Designing a minibinder against bacterial ubiquinol-cytochrome c reductase

A loop tryptophan, flanked by an arginine and an aspartate, is the landmark of the site we are looking at. Our target is a bacterial protein annotated as ubiquinol-cytochrome c reductase, and our binder has 80 residues. All structures and outcomes here are computed, not measured.

The target sequence is: MKYWLCKTEPSVYSFDQLEADHETRWDGVRNATALIHIRAMVVGDCVVIYHSGDVRSAVGLAEVISAPHPDPEAGDPRWTVVDVRATKRLEPPVSLAYLKQLPEFAGSPLVRISRLSVLPLTDEQFKLITAVNS

The starting binder is: MTREELREFFRERGWDRYFERGKYGRGEFNNILDEILDYVEGNRRREFERMIDELDHDIPESVKREIKRDVLREFFREDQ

Predicted structure:
């Protein structure tokens, strides 16, 4: 099982909306590195849902429920998607400000590459994000 | 200048096609636009150019040059 973090701006599509929809296609990604990460996902992988913009916090968990595949609505095989299903809310949210203080995140793309919307998490990083809500 | 005006400037030139779309991608495009607005407000030309050069999107080099040229010309103050 691998762990991922996926960013969404809540004014565009929030974790609340993902919970209401139950599942969604993670579409629209155009950053090349983010697409490499999507293509590396496997059914059953766990995704931390992160609210970007002003919120800048991990807010929930989802599960990858489809293999990576071309977006059937995009008409270009480069645009890879996965489907995800909401699994758990993180309450309270885990802020970027808090995570930046942790040495385990010093080298993380979450801290270093603000424009990267899909990134891998190490096992320890995932544990630290979810431990706040134990 | 507003994020929406900058977005329309991009759309008029067809540049928006290279950036995040849909419900998950549009927020990241908003972040890119906001970063450009910050550079414009501070007249930070070199940082803007570097940011465009470093974009990890599948954007032709000719398009990156157009973005830099046209945004610098339209929105940044002339520098000595």
């Amino acid at each position: 099982m691998k762990y991922w973090l996926c960013k969404t701006e809540p004014s565009v599509y929030s974790f609340d909306q993902l919970e209401a929809d139950h599942e969604t296609r993670w579409d629209g990604v155009r950053n090349a590195t983010a697409l490499i990460h999507i293509r590396a996902m496997v059914v059953g992988d766990c995704v931390v849902i992160y609210h970007s913009g002003d919120v800048r916090s991990a807010v929930g968990l989802a599960e990858v429920i489809s293999a990576p595949h071309p977006d059937p609505e995009a008409g270009d095989p480069r645009w890879t998607v996965v489907d995800v299903r909401a699994t758990k809310r993180l309450e309270p949210p885990v802020s970027l400000a808090y995570l930046k203080q942790l040495p385990e995140f010093a080298g993380s793309p979450l801290v270093r590459i603000s424009r990267l919307s899909v990134l891998p998490l190490t096992d320890e990083q995932f544990k630290l994000i979810t431990a706040v809500n134990s | 200048m507003t994020r929406e005006e900058l977005r329309e400037f991009f759309r008029e030139r067809g540049w928006d096609r290279y950036f995040e779309r849909g419900k998950y991608g549009r927020g990241e495009f908003n972040n890119i636009l906001d970063e450009i607005l910050d550079y414009v407000e501070g007249n930070r030309r070199r940082e803007f150019e570097r940011m465009i050069d470093e974009l990890d999107h599948d954007i032709p080099e000719s398009v990156k040059r157009e973005i830099k040229r046209d945004v610098l010309r339209e929105f940044f103050r002339e520098d000595q």

At the outset, the binder's K23 and Y24 lie against target Y13 and the stretch from T24 to D27, which includes our tryptophan, W26. Binder I32, E35 and M51 surround target R115, while binder D56, H57 and D58 meet target R30 to T33 and R78. Each design is compared with the best so far, which we call the parent sequence.

We begin with L55→Q, and predicted binding is weaker. Leucine and glutamine alike only graze target R115 from this binder loop, so the local contacts explain little. Farther off, binder E20 and R21 lose hydrogen bonds to the target backbone, although binder E28 gains a hold on it.

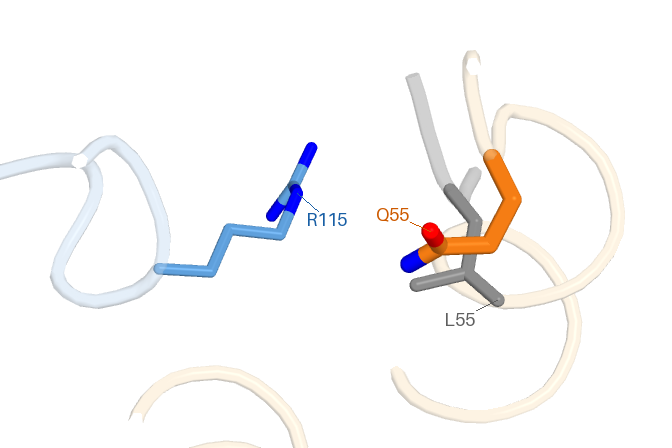
L55→Q near target R115, with the old side chain in gray, the new one in orange and target residues in blue. Here and below, any dashes link polar atoms that lie close in one sampled model; a bond that most other predictions lack is treated as absent in the text.

R3→I, in the binder's first helix, is expected to reduce affinity. The arginine just reaches target E9, whereas isoleucine makes no lasting contact, and the hydrogen bonds from binder E20 and R21 disappear again. A positive charge near that glutamate may be useful even at a distance.

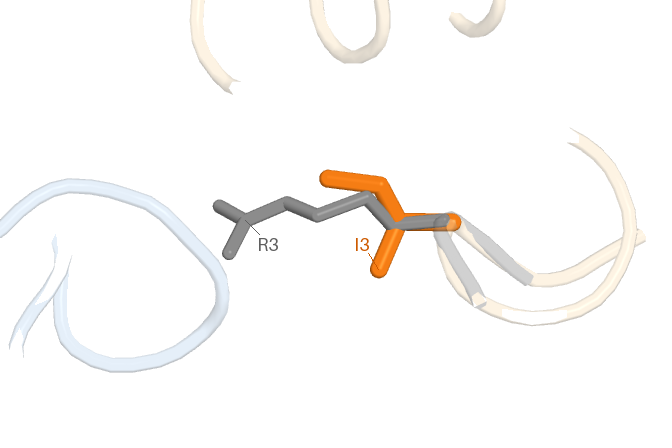
R3→I, with the old binder laid onto the new pose and no target residue close enough to draw.

With D56→N, the modelled interaction gets weaker. This loop aspartate rests on target N31 and hydrogen-bonds with A32 and T33. Asparagine keeps part of that arrangement but loses the N31 packing and the bond to the T33 backbone. A negative charge probably suits the exposed backbone amides at the start of this target helix.

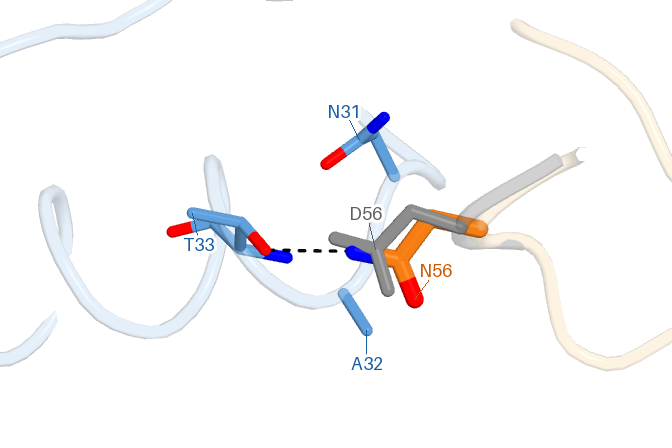
D56→N beside target N31, A32 and T33.

Next comes K23→R, which the model makes less likely to bind. From its loop, the lysine lies against target Y13, hydrogen-bonds to T24 and the R25 backbone, and forms a salt bridge with D27. Arginine holds none of these contacts despite having the same charge, which suggests that shape matters here.

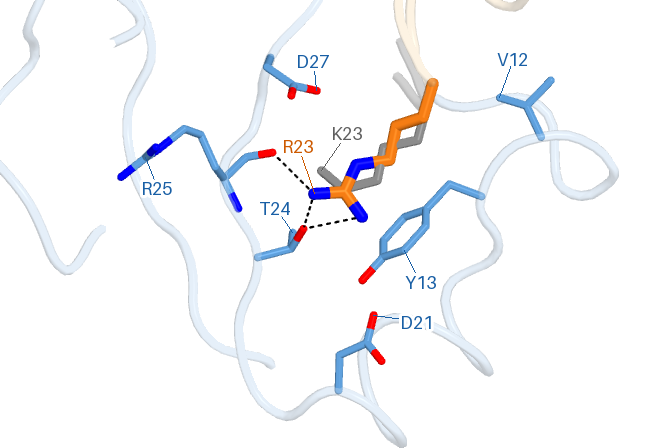
K23→R with target V12, Y13, D21, T24, R25 and D27.

Back in the first helix, R3→V gives weaker predicted binding. The light contact with target E9 goes, with no loss elsewhere. Valine and isoleucine both remove the charge and both branch close to the backbone, which helices tend to dislike, so either effect could be responsible.

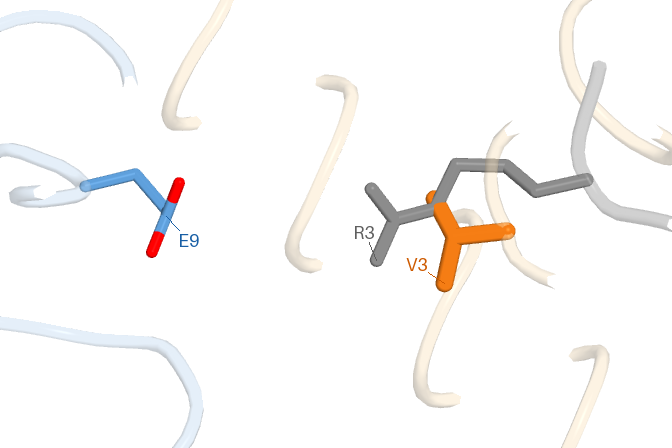
R3→V near target E9.

Y24→F is expected to enhance affinity. Removing the hydroxyl from this loop residue costs its hydrogen bond to target T24, and the R25 contact also goes, but the ring stays against T8, Y13, T24, W26 and D27. The backbones of binder F24 and K23 now both bond to target D27, so a smaller side chain may let the loop settle better. This design becomes the parent sequence.

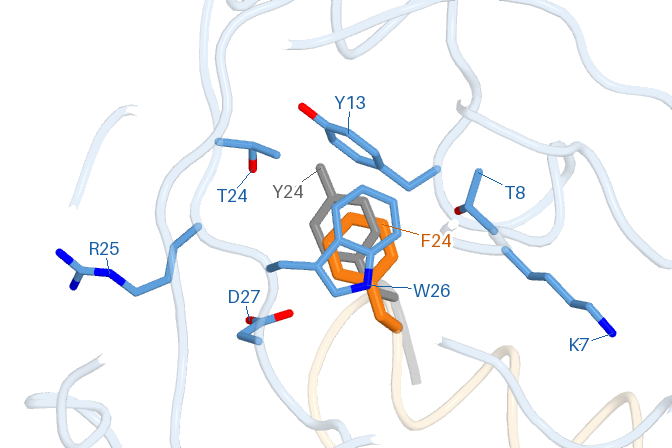
Y24→F among target K7, T8, Y13, T24, R25, W26 and D27.

On this new background, K23→R weakens the modelled interaction. Arginine does reach the target this time, touching V12 and Y13 and keeping the bonds to T24 and R25. However, the salt bridge and backbone hydrogen bond to target D27 are gone, a plausible source of the loss.

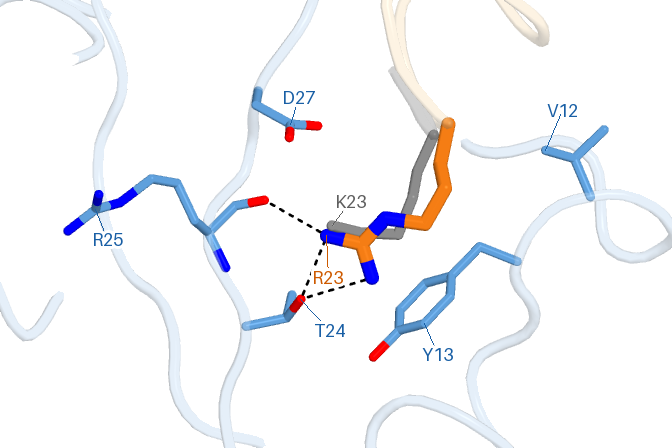
K23→R with target V12, Y13, T24, R25 and D27.

E35→Q, in the second helix, leaves predicted binding about the same. A salt bridge with target R115 gives way to hydrogen bonds with S114 and R115, and glutamine leans on that arginine as binder I32 leaves it. The exchange appears to be even, and we keep the glutamate.

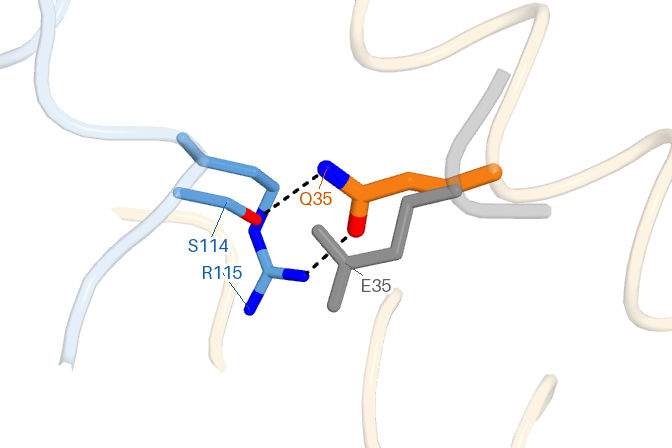
E35→Q beside target S114 and R115.

The L55→E design is less likely to bind, by the model. Glutamate turns a glancing contact with target R115 into a salt bridge, but its neighbor, binder D56, loses its bond to the backbone of target T33. The new charge pair may not repay the disturbance to this loop.

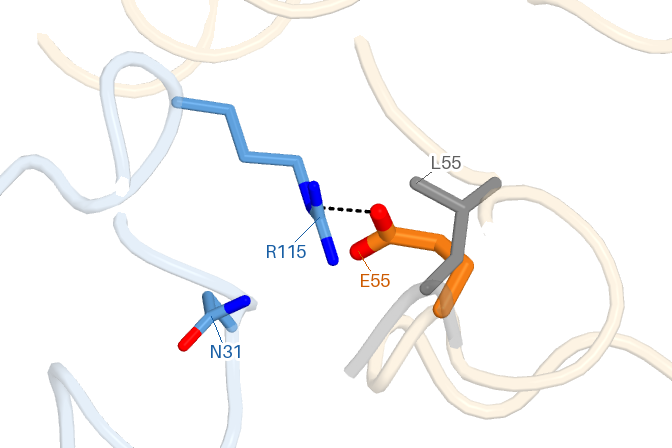
L55→E with target N31 and R115.

With E28→Q, expected affinity is essentially unchanged. This second-helix position still rests on target S117, but gives up V29 and the hydrogen bonds to R30 and S117. Meanwhile, binder E20 and R21 regain contacts with target R30 and G28, perhaps compensating. The mutation is not carried forward.

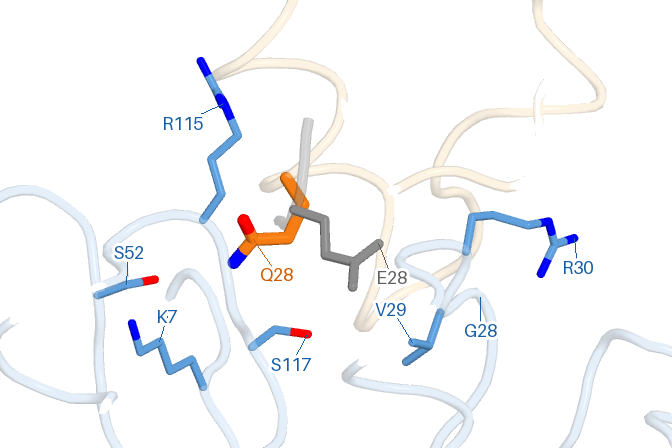
E28→Q among target K7, G28, V29, R30, S52, R115 and S117.

Now take F24→T, for which predicted binding is stronger. Threonine gives up the ring's packing against target T8, T24 and D27, but still touches Y13 and W26, and its hydroxyl bonds to both the backbone and side chain of D27. Binder G25 also pairs with the D27 backbone, while binder K23 loses its salt bridge there. Close hydrogen bonding seems to be worth more than broad aromatic contact, and this becomes the parent sequence.

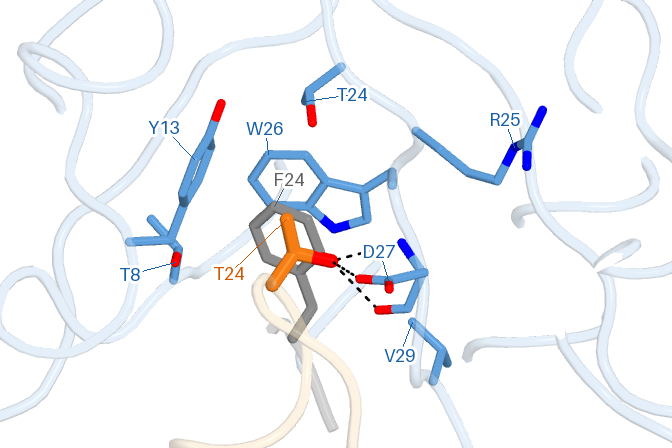
F24→T among target T8, Y13, T24, R25, W26, D27 and V29.

N30→F, in the second helix, is expected to reduce affinity sharply. Asparagine only brushes target V12, while phenylalanine presses against both E9 and V12. The binder shifts, and its T24 loses target Y13. The larger side chain probably makes room for itself at the loop's expense.

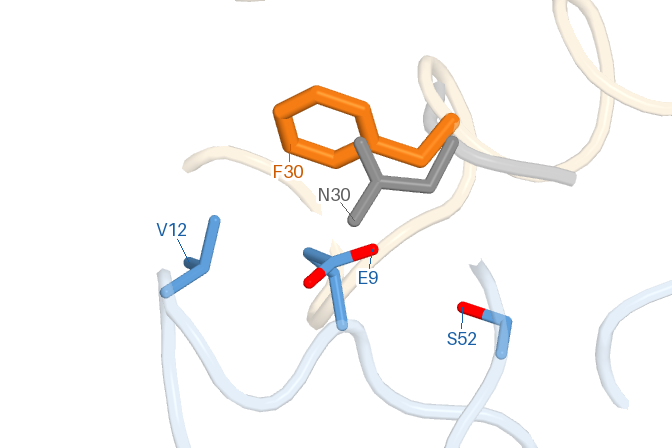
N30→F near target E9, V12 and S52, with the old binder laid onto the new pose.

After K23→M, the modelled interaction gets far weaker. In the parent sequence, lysine lies on target Y13, bonds to target T24 and reaches D27 through its backbone. Methionine has a similar length but no amino group. It finds no stable contact and the binder moves, suggesting that a greasy chain alone is insufficient.

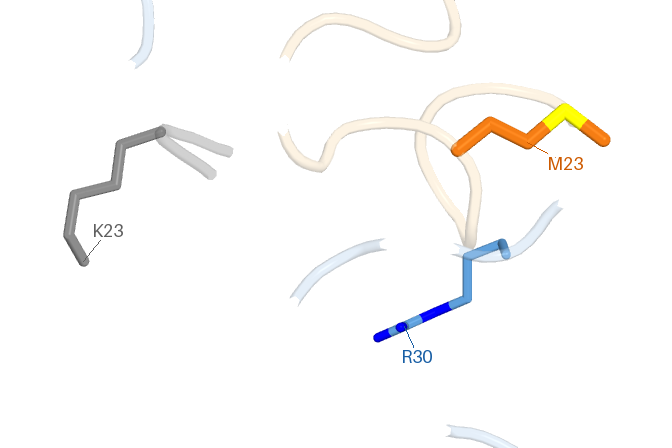
K23→M near target R30, with the old binder laid onto the new pose.

Trying L55→E on the current parent sequence makes predicted binding much weaker. A salt bridge again replaces the faint contact with target R115, but now the pose changes, separating binder R21 from target G28 and binder T24 from target Y13. As glutamine also fared poorly, leucine may be supporting the binder's own structure.

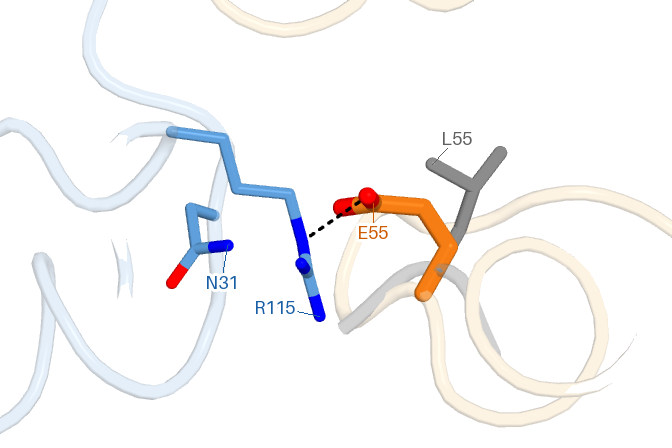
L55→E beside target N31 and R115.

K23→R, now next to threonine, leaves the design far less likely to bind, by the model. The contacts with target Y13, T24 and D27 vanish, and the binder repositions, with its R26 meeting target T8 and E9. The broad guanidinium group apparently cannot stand in for lysine's compact tip.

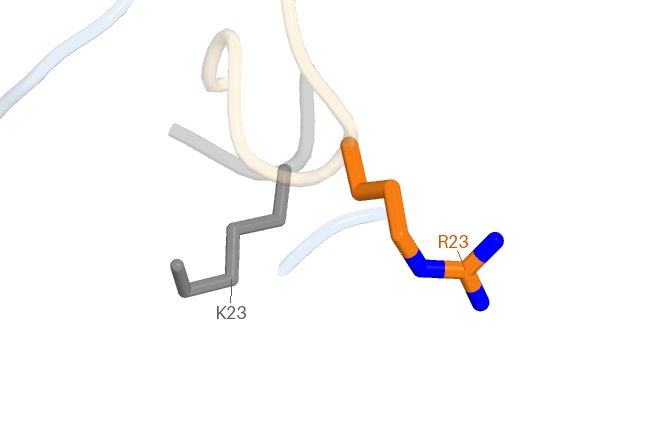
K23→R, with the old binder laid onto the new pose and no target residue near enough to show.

For K23→Q, we see a large fall in expected affinity. Glutamine loses the lysine's partners and merely skims target G28 and R30 in a shifted pose. Being able to donate hydrogen bonds seems insufficient without lysine's reach and charge.

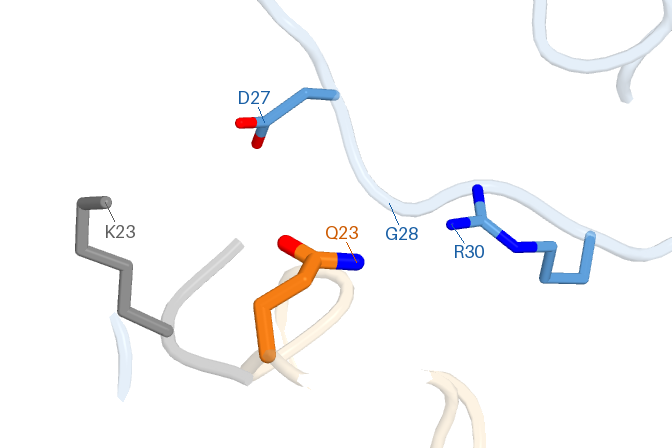
K23→Q near target D27, G28 and R30, with the old binder laid onto the new pose.

E28→K makes the modelled interaction much weaker. Glutamate rests on target S117, whereas lysine hardly reaches S117 or R115, and binder T24 comes away from target Y13 and W26. Since neutral glutamine was tolerated earlier, the likely problem is a positive charge near target K7 and R115.

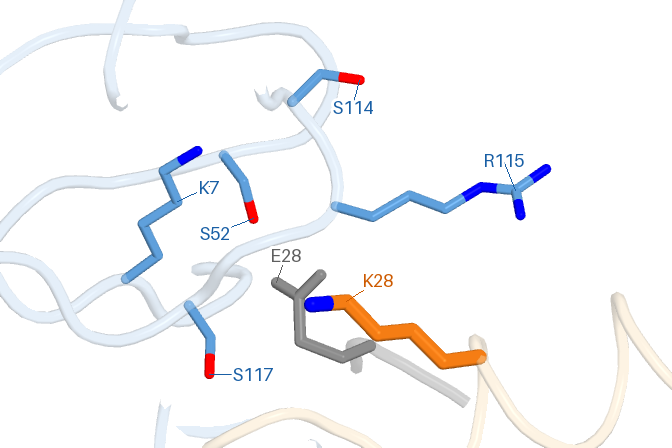
E28→K with target K7, S52, S114, R115 and S117.

The best design overall differs from the start only by Y24→T, reached by way of phenylalanine. Its predicted binding is far stronger than the starting binder's, and its interface is modelled with confidence.

Its sequence is: MTREELREFFRERGWDRYFERGKTGRGEFNNILDEILDYVEGNRRREFERMIDELDHDIPESVKREIKRDVLREFFREDQ

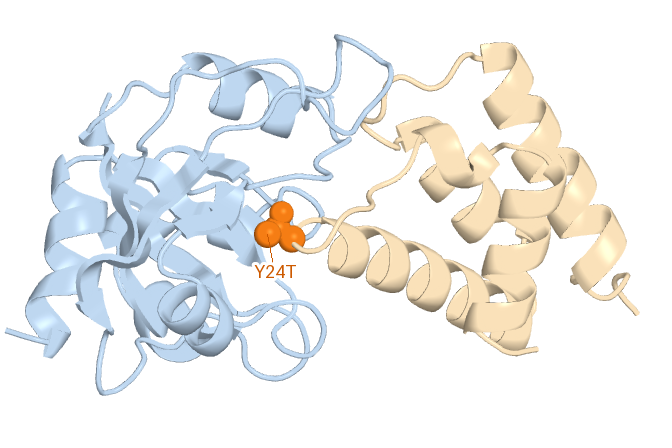
The whole final complex, with the target in pale blue, the binder in pale orange and the side chain changed by Y24→T as orange spheres.

So what does this target want? The predictions favor a binder loop that hydrogen-bonds closely along target D27 and G28 while touching Y13 and W26. At binder position 24, small, polar threonine does better than phenylalanine, which does better than tyrosine. At position 23 they favor lysine over arginine, methionine and glutamine, and at position 56 they favor aspartate over asparagine against target A32 and T33.

Around these anchors, binder positions 28 and 35 accept glutamate or glutamine, at least on the background tested, while R3 and L55 are best kept despite their sparse contacts. Binder M51 against target R115, H57 against target R30 and N31, and D58 paired with target R78 also contribute contacts, though none was varied. The predictions argue against a positive charge at binder position 28, a bulky ring at 30, and a polar replacement at 55, even one that gains a salt bridge.